User: How does a small helical binder grip a surface that mixes greasy side chains with polar and charged ones? The target is an HD domain-containing protein from Paenibacillus.

Target sequence: MQMQLVLMHNEMNHLLERDSETYDHSVRVASMAKVMAYGLKLDSKQTFQLVNGCYLHDIGKLRIPLEILNKPSGLAPHEWDLMRLHPTVGADMLKEYDFIDQEIIDVVEFHHERWNGDGYCAGLKGQDIPVFARICSIIDAFDSMISSRTYHRGLSVNEAVDQLVLNAGTQFDKQYVHIFIQQLNLNE

Starting binder, 67 residues: DEERRERAIATAKRLSAEIDEIVRSGGKGEEERLAALLEESARLLFEHSGAKDEAEFVSAMFGLELL

Co-folded model of the target and the binder:
């Protein structure tokens, strides 16, 4: 286990070297996932699963060509096709690690599924989406909205919360949107 | 914060080089060095996370056995 953990963290060290913004995002999403785990009263195993699933959710970007990954804007349709593979590619990468269980792999694979079934890569709908992937999707979207980037300013917390609420029941599981927002208010 | 980010990248490169060396040597007899590298990786993550409590964050990321 210790060697495998070191090797997995080495992959994330490479992500930091290659795409520091994606690494920073992944760490913030993991930190918020811990807060969510406390709010949900998850046990230590479930907390480990949710937090590591969120930490690793973008690991598949290590396989995306750098010129696509770091492109400032305007991905062509075929570039989007490659980018959309990162959940599946990430899930496949994690199968190499003995300590990584299916719940963690499921977060990585399904964090871009949408509650209404319009997501990718499988098009899962509603309760067919693993619970921790539904939670990761909310946190991922929130962090992406509030983070400033070279080509645009991030939203305020209140603006991002408004977007989560607007898309509850379509993009996001409404139940977990409400719980996440509650945790944001308690942890200002 | 740019300087903090650049220091984090430099740390990640050093950790990667040390890990690659251990892998090339087969890893045998390197248990204490691997534990130290894991601890350093956990501290890098904690410092980068904005989390308030190191023990709780590290426990969540690595399980309870690191506590």
């Amino acid at each position: 286990m210790q060697m495998q953990l070191v090797l997995m963290h080495n992959e994330m060290n490479h992500l930091l070297e290659r795409d520091s913004e994606t690494y920073d995002h992944s760490v913030r999403v993991a930190s918020m996932a811990k807060v969510m785990a406390y709010g949900l009263k998850l046990d230590s195993k479930q907390t480990f699963q949710l937090v590591n699933g969120c930490y690793l959710h973008d690991i598949g970007k290590l396989r995306i060509p750098l010129e696509i990954l770091n492109k400032p804007s305007g991905l062509a349709p075929h570039e989007w096709d490659l980018m959309r593979l990162h959940p599946t590619v990430g899930a496949d990468m994690l199968k190499e690690y003995d300590f990584i269980d299916q719940e963690i792999i499921d977060v990585v694979e399904f964090h871009h599924e949408r509650w209404n079934g319009d997501g990718y890569c499988a098009g899962l709908k509603g309760q067919d989406i693993p619970v921790f992937a539904r939670i990761c999707s909310i946190i991922d979207a929130f962090d992406s909205m509030i983070s400033s980037r070279t080509y645009h300013r991030g939203l305020s917390v209140n603006e991002a919360v408004d977007q989560l609420v607007l898309n509850a029941g379509t993009q996001f599981d409404k139940q977990y949107v409400h719980i996440f927002i509650q945790q944001l208010n308690l942890n200002e | 914060d740019e300087e903090r980010r650049e220091r984090a990248i430099a740390t990640a490169k050093r950790l990667s080089a040390e890990i690659d060396e251990i892998v090339r040597s087969g890893g045998k007899g390197e248990e204490e060095r691997l534990a130290a590298l894991l601890e350093e990786s956990a501290r890098l993550l904690f410092e980068h996370s904005g989390a308030k409590d190191e023990a709780e964050f590290v426990s969540a990321m690595f399980g309870l056995e690191l506590l």

Expert: It must cover the greasy patches while giving buried polar groups partners. Every structure and binding outcome here is computed, with nothing measured.

User: Binder A12, in helix 1, rests against target N13 and L16. Would A12R change binding?

Expert: Yes, it is predicted to weaken it. No reliable pose emerges, perhaps because arginine is too bulky for alanine's spot.

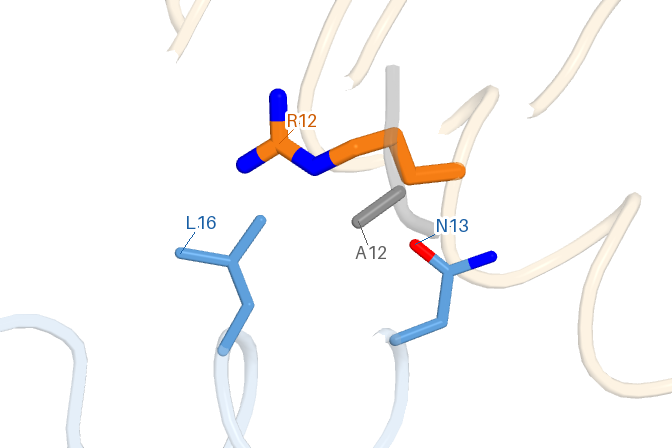
A12R beside target N13 and L16, with the old side chain gray, the new one orange and target residues blue. Each close-up shows one of several predicted models, with close polar atoms joined by dashes; the text counts only contacts that most of the models share.

User: Binder S16 hydrogen-bonds to target N10, and S41, in helix 2, touches target H9. Would S16L with S41G hurt?

Expert: Yes, the pair is predicted to hurt, and the binder's placement becomes uncertain. Leucine lacks serine's hydroxyl and glycine can loosen a helix, so either could be responsible.

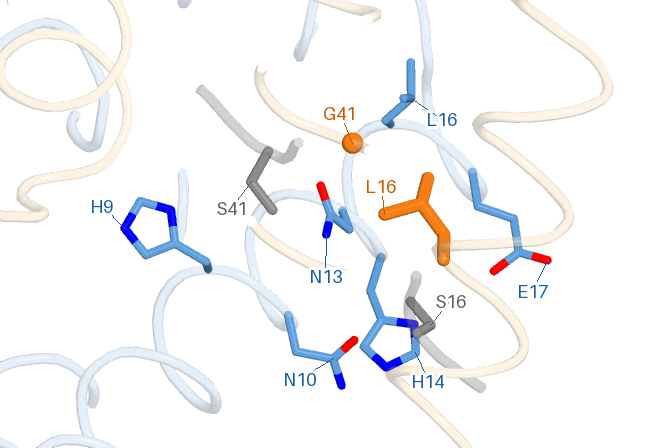
S16L and S41G near target H9, N10 and N13.

User: In helix 2, L34 meets target V6, and L38 meets target L5 and V6. Estimate what L34F with L38S does.

Expert: It likely impairs binding, and no dependable pose appears. A rigid ring may crowd this greasy patch, or serine may leave it uncovered.

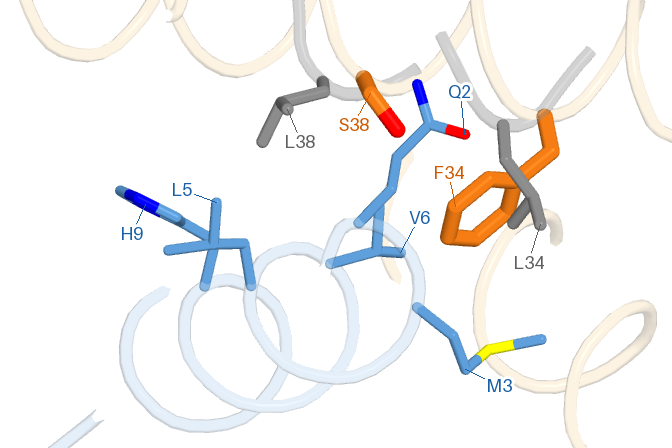
L34F and L38S, laid onto the earlier pose, near target L5 and V6.

User: A12 contacts target N13 and L16, while E56, in helix 3, forms a salt bridge with target K34. Would A12T with E56W bind differently?

Expert: Yes, more weakly by prediction, with no trustworthy pose. Threonine may crowd position 12, as arginine might, but tryptophan also removes a charge pair.

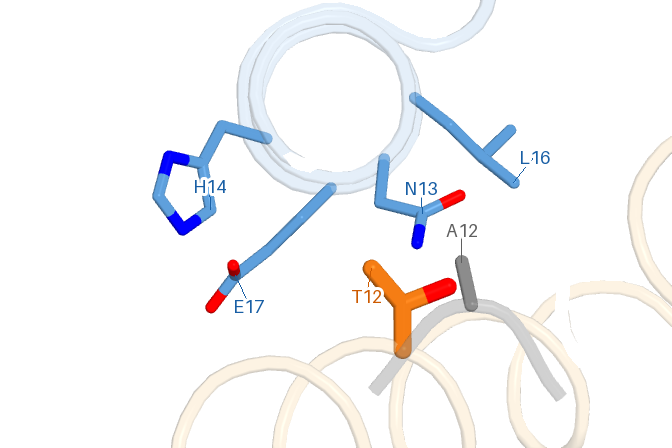
A12T near target N13 and L16.

User: Loop residue A51 only grazes target S31. Would A51P hurt?

Expert: No, likely no real effect. Proline makes no lasting target contact, and the loop seems to tolerate it despite some reshuffled contacts along helix 1. The starting design remains the current lead.

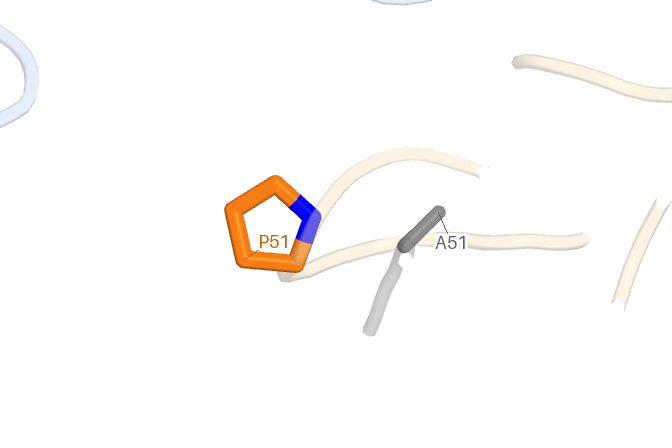
A51P, with the old binder laid onto the new pose and no target residue close enough to draw.

User: In helix 2, A35 brushes target Q2, while H48 lies against target Y23 and hydrogen-bonds to target D24. What is the estimate for A35K with H48R?

Expert: It likely improves binding, and this becomes the current lead. R48 keeps the Y23 contact and forms a salt bridge with D24, while K35 still only brushes Q2. Binder L34 and L44 also gain contacts with target Q2 and L16, respectively. The charge pair is a plausible cause, though neither swap is tried alone.

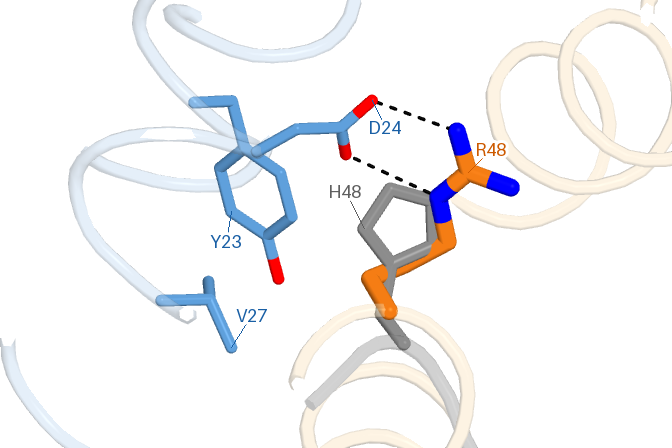
H48R beside target Y23 and D24.

User: Binder I9 touches target L16. M61, in helix 3, nestles against target V51 and Y55, its backbone hydrogen-bonding to target N52. Would I9L with M61W bind differently from the current lead?

Expert: Yes, weaker binding is predicted. L9 additionally reaches target E17, and W61 target A30 and S31, but binder L38, L44 and F57 each lose a contact. The large ring may push its neighbors away, although I9L could contribute.

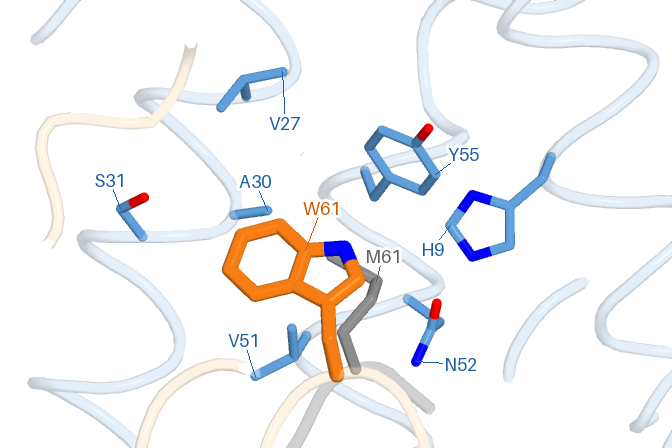
M61W among target A30, S31, V51 and Y55.

User: S49, in helix 2, lightly touches target V27, R28 and S31. Would S49Y hurt?

Expert: Yes, it is predicted to hurt badly, leaving no credible pose. There is probably too little room between the helices for a ring.

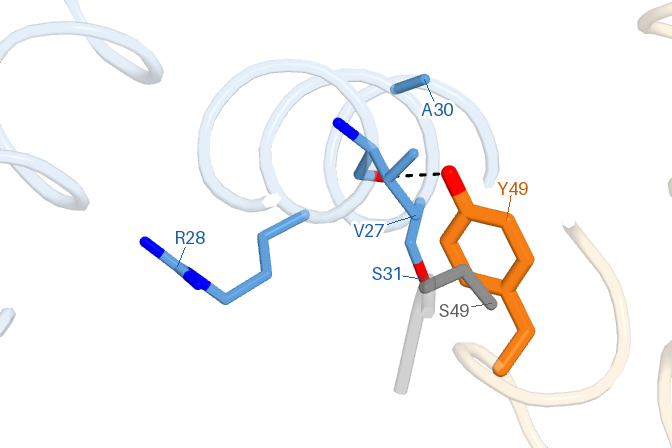
S49Y near target V27, R28 and S31.

User: Binder K13 lies against target E17, and M61 against target V51 and Y55. How should K13L with M61G fare?

Expert: It likely impairs binding severely, and the model cannot place the binder reliably. Leucine removes a positive charge near an acid, and glycine gives up methionine's hydrophobic contacts. Either loss could matter.

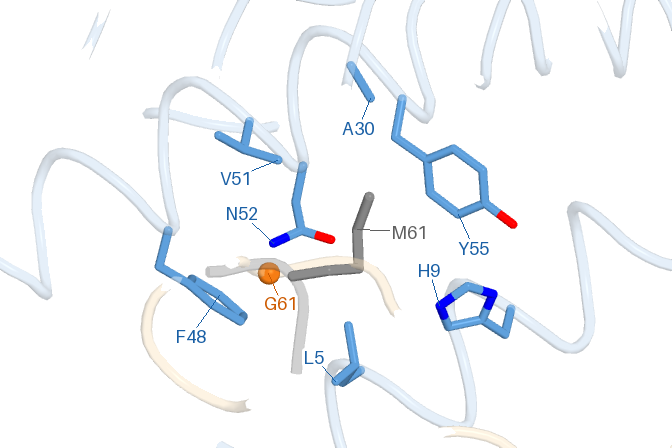
M61G near target V51, N52 and Y55.

User: In helix 2, K35 skims target Q2, and E39 has no consistent partner. Would K35R with E39K make a difference?

Expert: Yes, stronger binding is predicted, making this the current lead. Neither new residue holds a target contact, and binder L34 loses its touch on Q2. The contacts do not explain the gain.

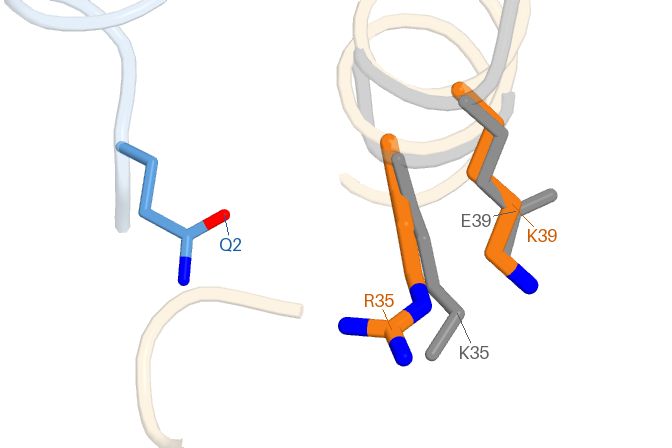
K35R and E39K, with target Q2.

User: A8, in helix 1, just reaches target L16. Would A8M hurt?

Expert: Yes, a large loss is predicted. M8 now presses against L16, but binder L44 loses that same partner, K13 loses a backbone hydrogen bond to target E17, and L38 leaves target Q2. Methionine may wedge the surfaces apart.

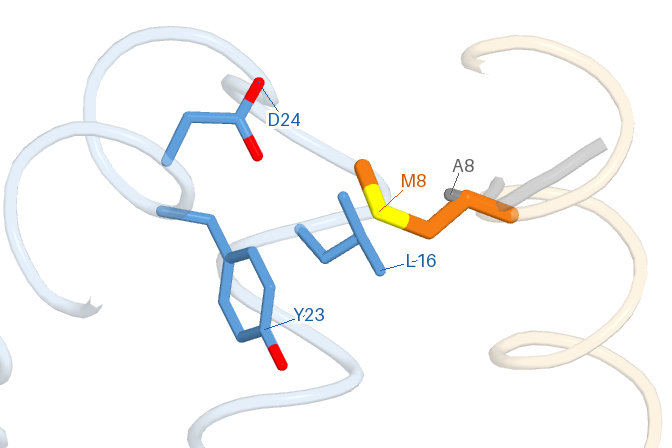
A8M near target L16, Y23 and D24.

User: L45, in helix 2, contacts target V27 and Y55, and M61 contacts target V51 and Y55. Estimate the effect of L45I with M61Y.

Expert: It likely impairs binding greatly. Both keep their partners and Y61 adds target A30, while binder A60 loses target V51. A ring beside a branched isoleucine may fit poorly around Y55, but their effects cannot be separated.

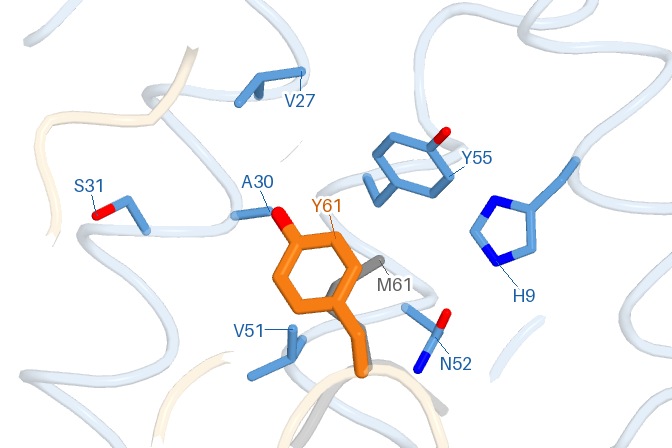
M61Y among target A30, V51 and Y55.

User: R5, in helix 1, touches and hydrogen-bonds to target S20, while loop residue L67 has no regular partner. Would R5L with L67G alter binding?

Expert: No, the prediction is essentially unchanged, so the current lead stays. Binder L5 still touches S20 without the hydrogen bond, and G67 stays free. That bond seems dispensable.

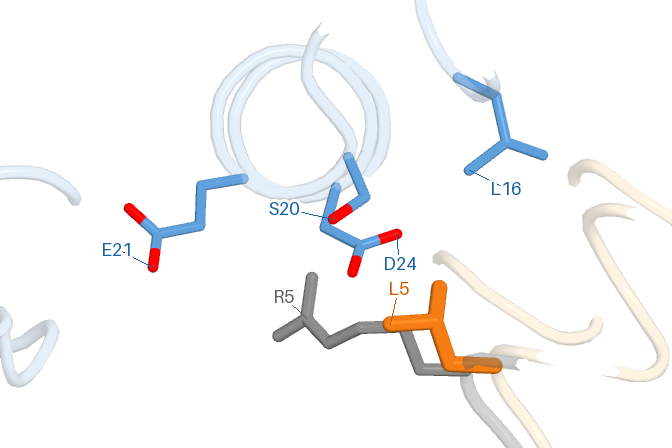
R5L near target S20 and D24.

User: K13 leans on target E17 and makes a backbone hydrogen bond with it. S16 hydrogen-bonds to target N10 and E17. Would K13N with S16Q hurt?

Expert: Yes, it is predicted to hurt considerably. Binder N13 hardly reaches E17, Q16 touches target H14 in place of serine's bonds, and binder A12 and L44 lose target L16. Both replacements are polar, so length or charge may matter here.

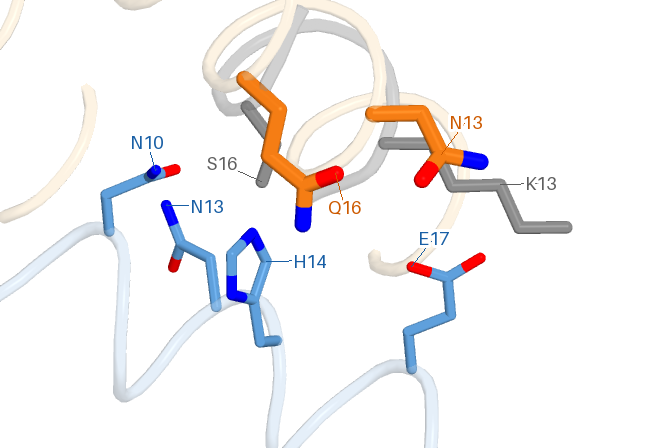
K13N and S16Q near target N10, H14 and E17.

User: I9 touches target L16, and F62, in helix 3, touches target L5 and H9. What would you expect from I9V with F62H?

Expert: It likely maintains binding, and the current lead is kept. V9 only skims the target and H62 makes no persistent contact. New hydrogen bonds, from binder D20 to target N10 and binder S41 to target N13, may offset the losses.

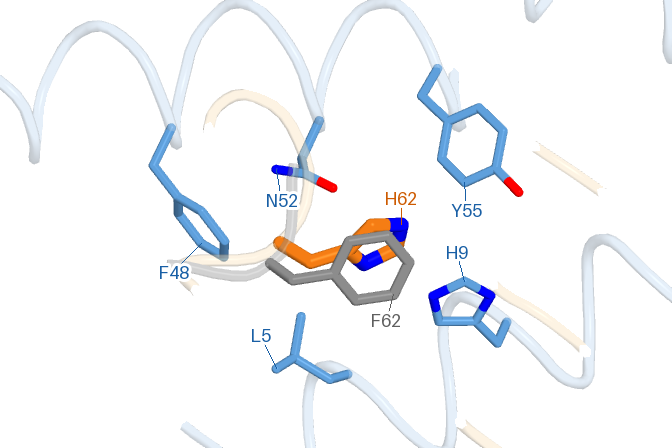
F62H near target L5, H9 and Y55.

User: L45 sits against target V27 and Y55. Would L45A bind any differently?

Expert: Yes, it is predicted to bind far more strongly, and becomes the current lead. A45 gives up both contacts and makes a backbone hydrogen bond with target Y23. Binder E31, L38 and S41 gain contacts with target Q2, H9 and N13, respectively, while helix 1 loses some. A smaller side chain may let helix 2 settle closer, which the equally bulky isoleucine would not allow.

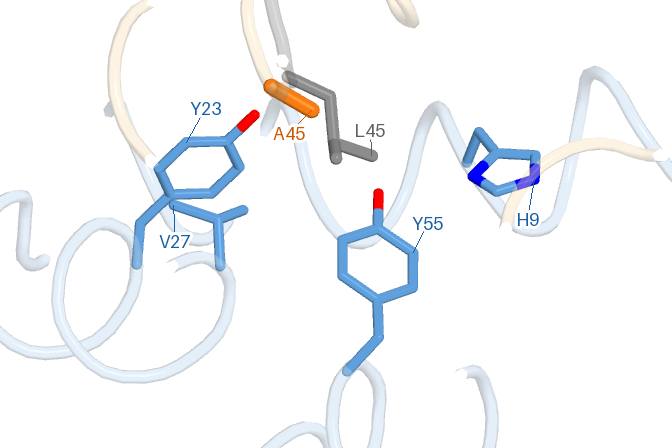
L45A near target Y23, V27 and Y55.

User: Which design comes out best overall?

Expert: The one carrying A35R, E39K, L45A and H48R. It is predicted to bind far better than the start, with a confidently modelled interface.

Final sequence: DEERRERAIATAKRLSAEIDEIVRSGGKGEEERLRALLKESARLAFERSGAKDEAEFVSAMFGLELL

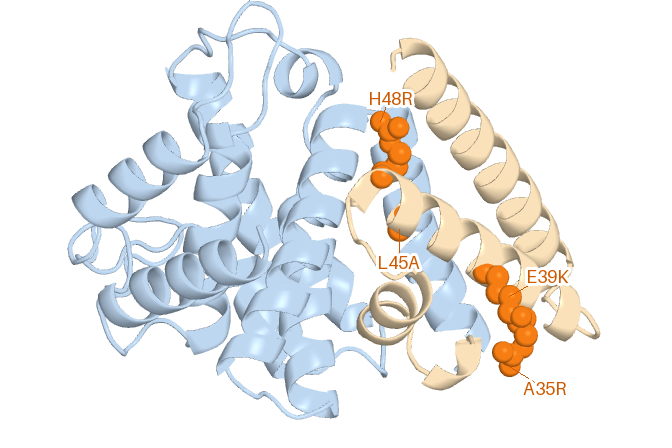
The final complex, with the target pale blue, the binder pale orange and the changed side chains as orange spheres.

User: So what does this target want from a binder?

Expert: The predictions favor small side chains where the helices approach closely: alanine at binder positions 8, 12 and 45, and serine at 49. Single swaps support each of these.

Hydrophobic contact comes from binder L34 and L38 around target V6, L44 against target L16, and M61 against target V51 and Y55. Polar contact comes from binder R48 with target D24, K13 and S16 with target E17, and S41 with target N13. Evidence for these comes from paired swaps or modelled contacts alone, so it is less certain, as is the benefit of R35 and K39.

Positions 5, 51, 62 and 67 appear tolerant. The predictions argue against added bulk at 8, 12 and 49 and, more tentatively, against rings or glycine at 61. Here, a side chain that touches more of the target can still lower predicted affinity, apparently by displacing its neighbors.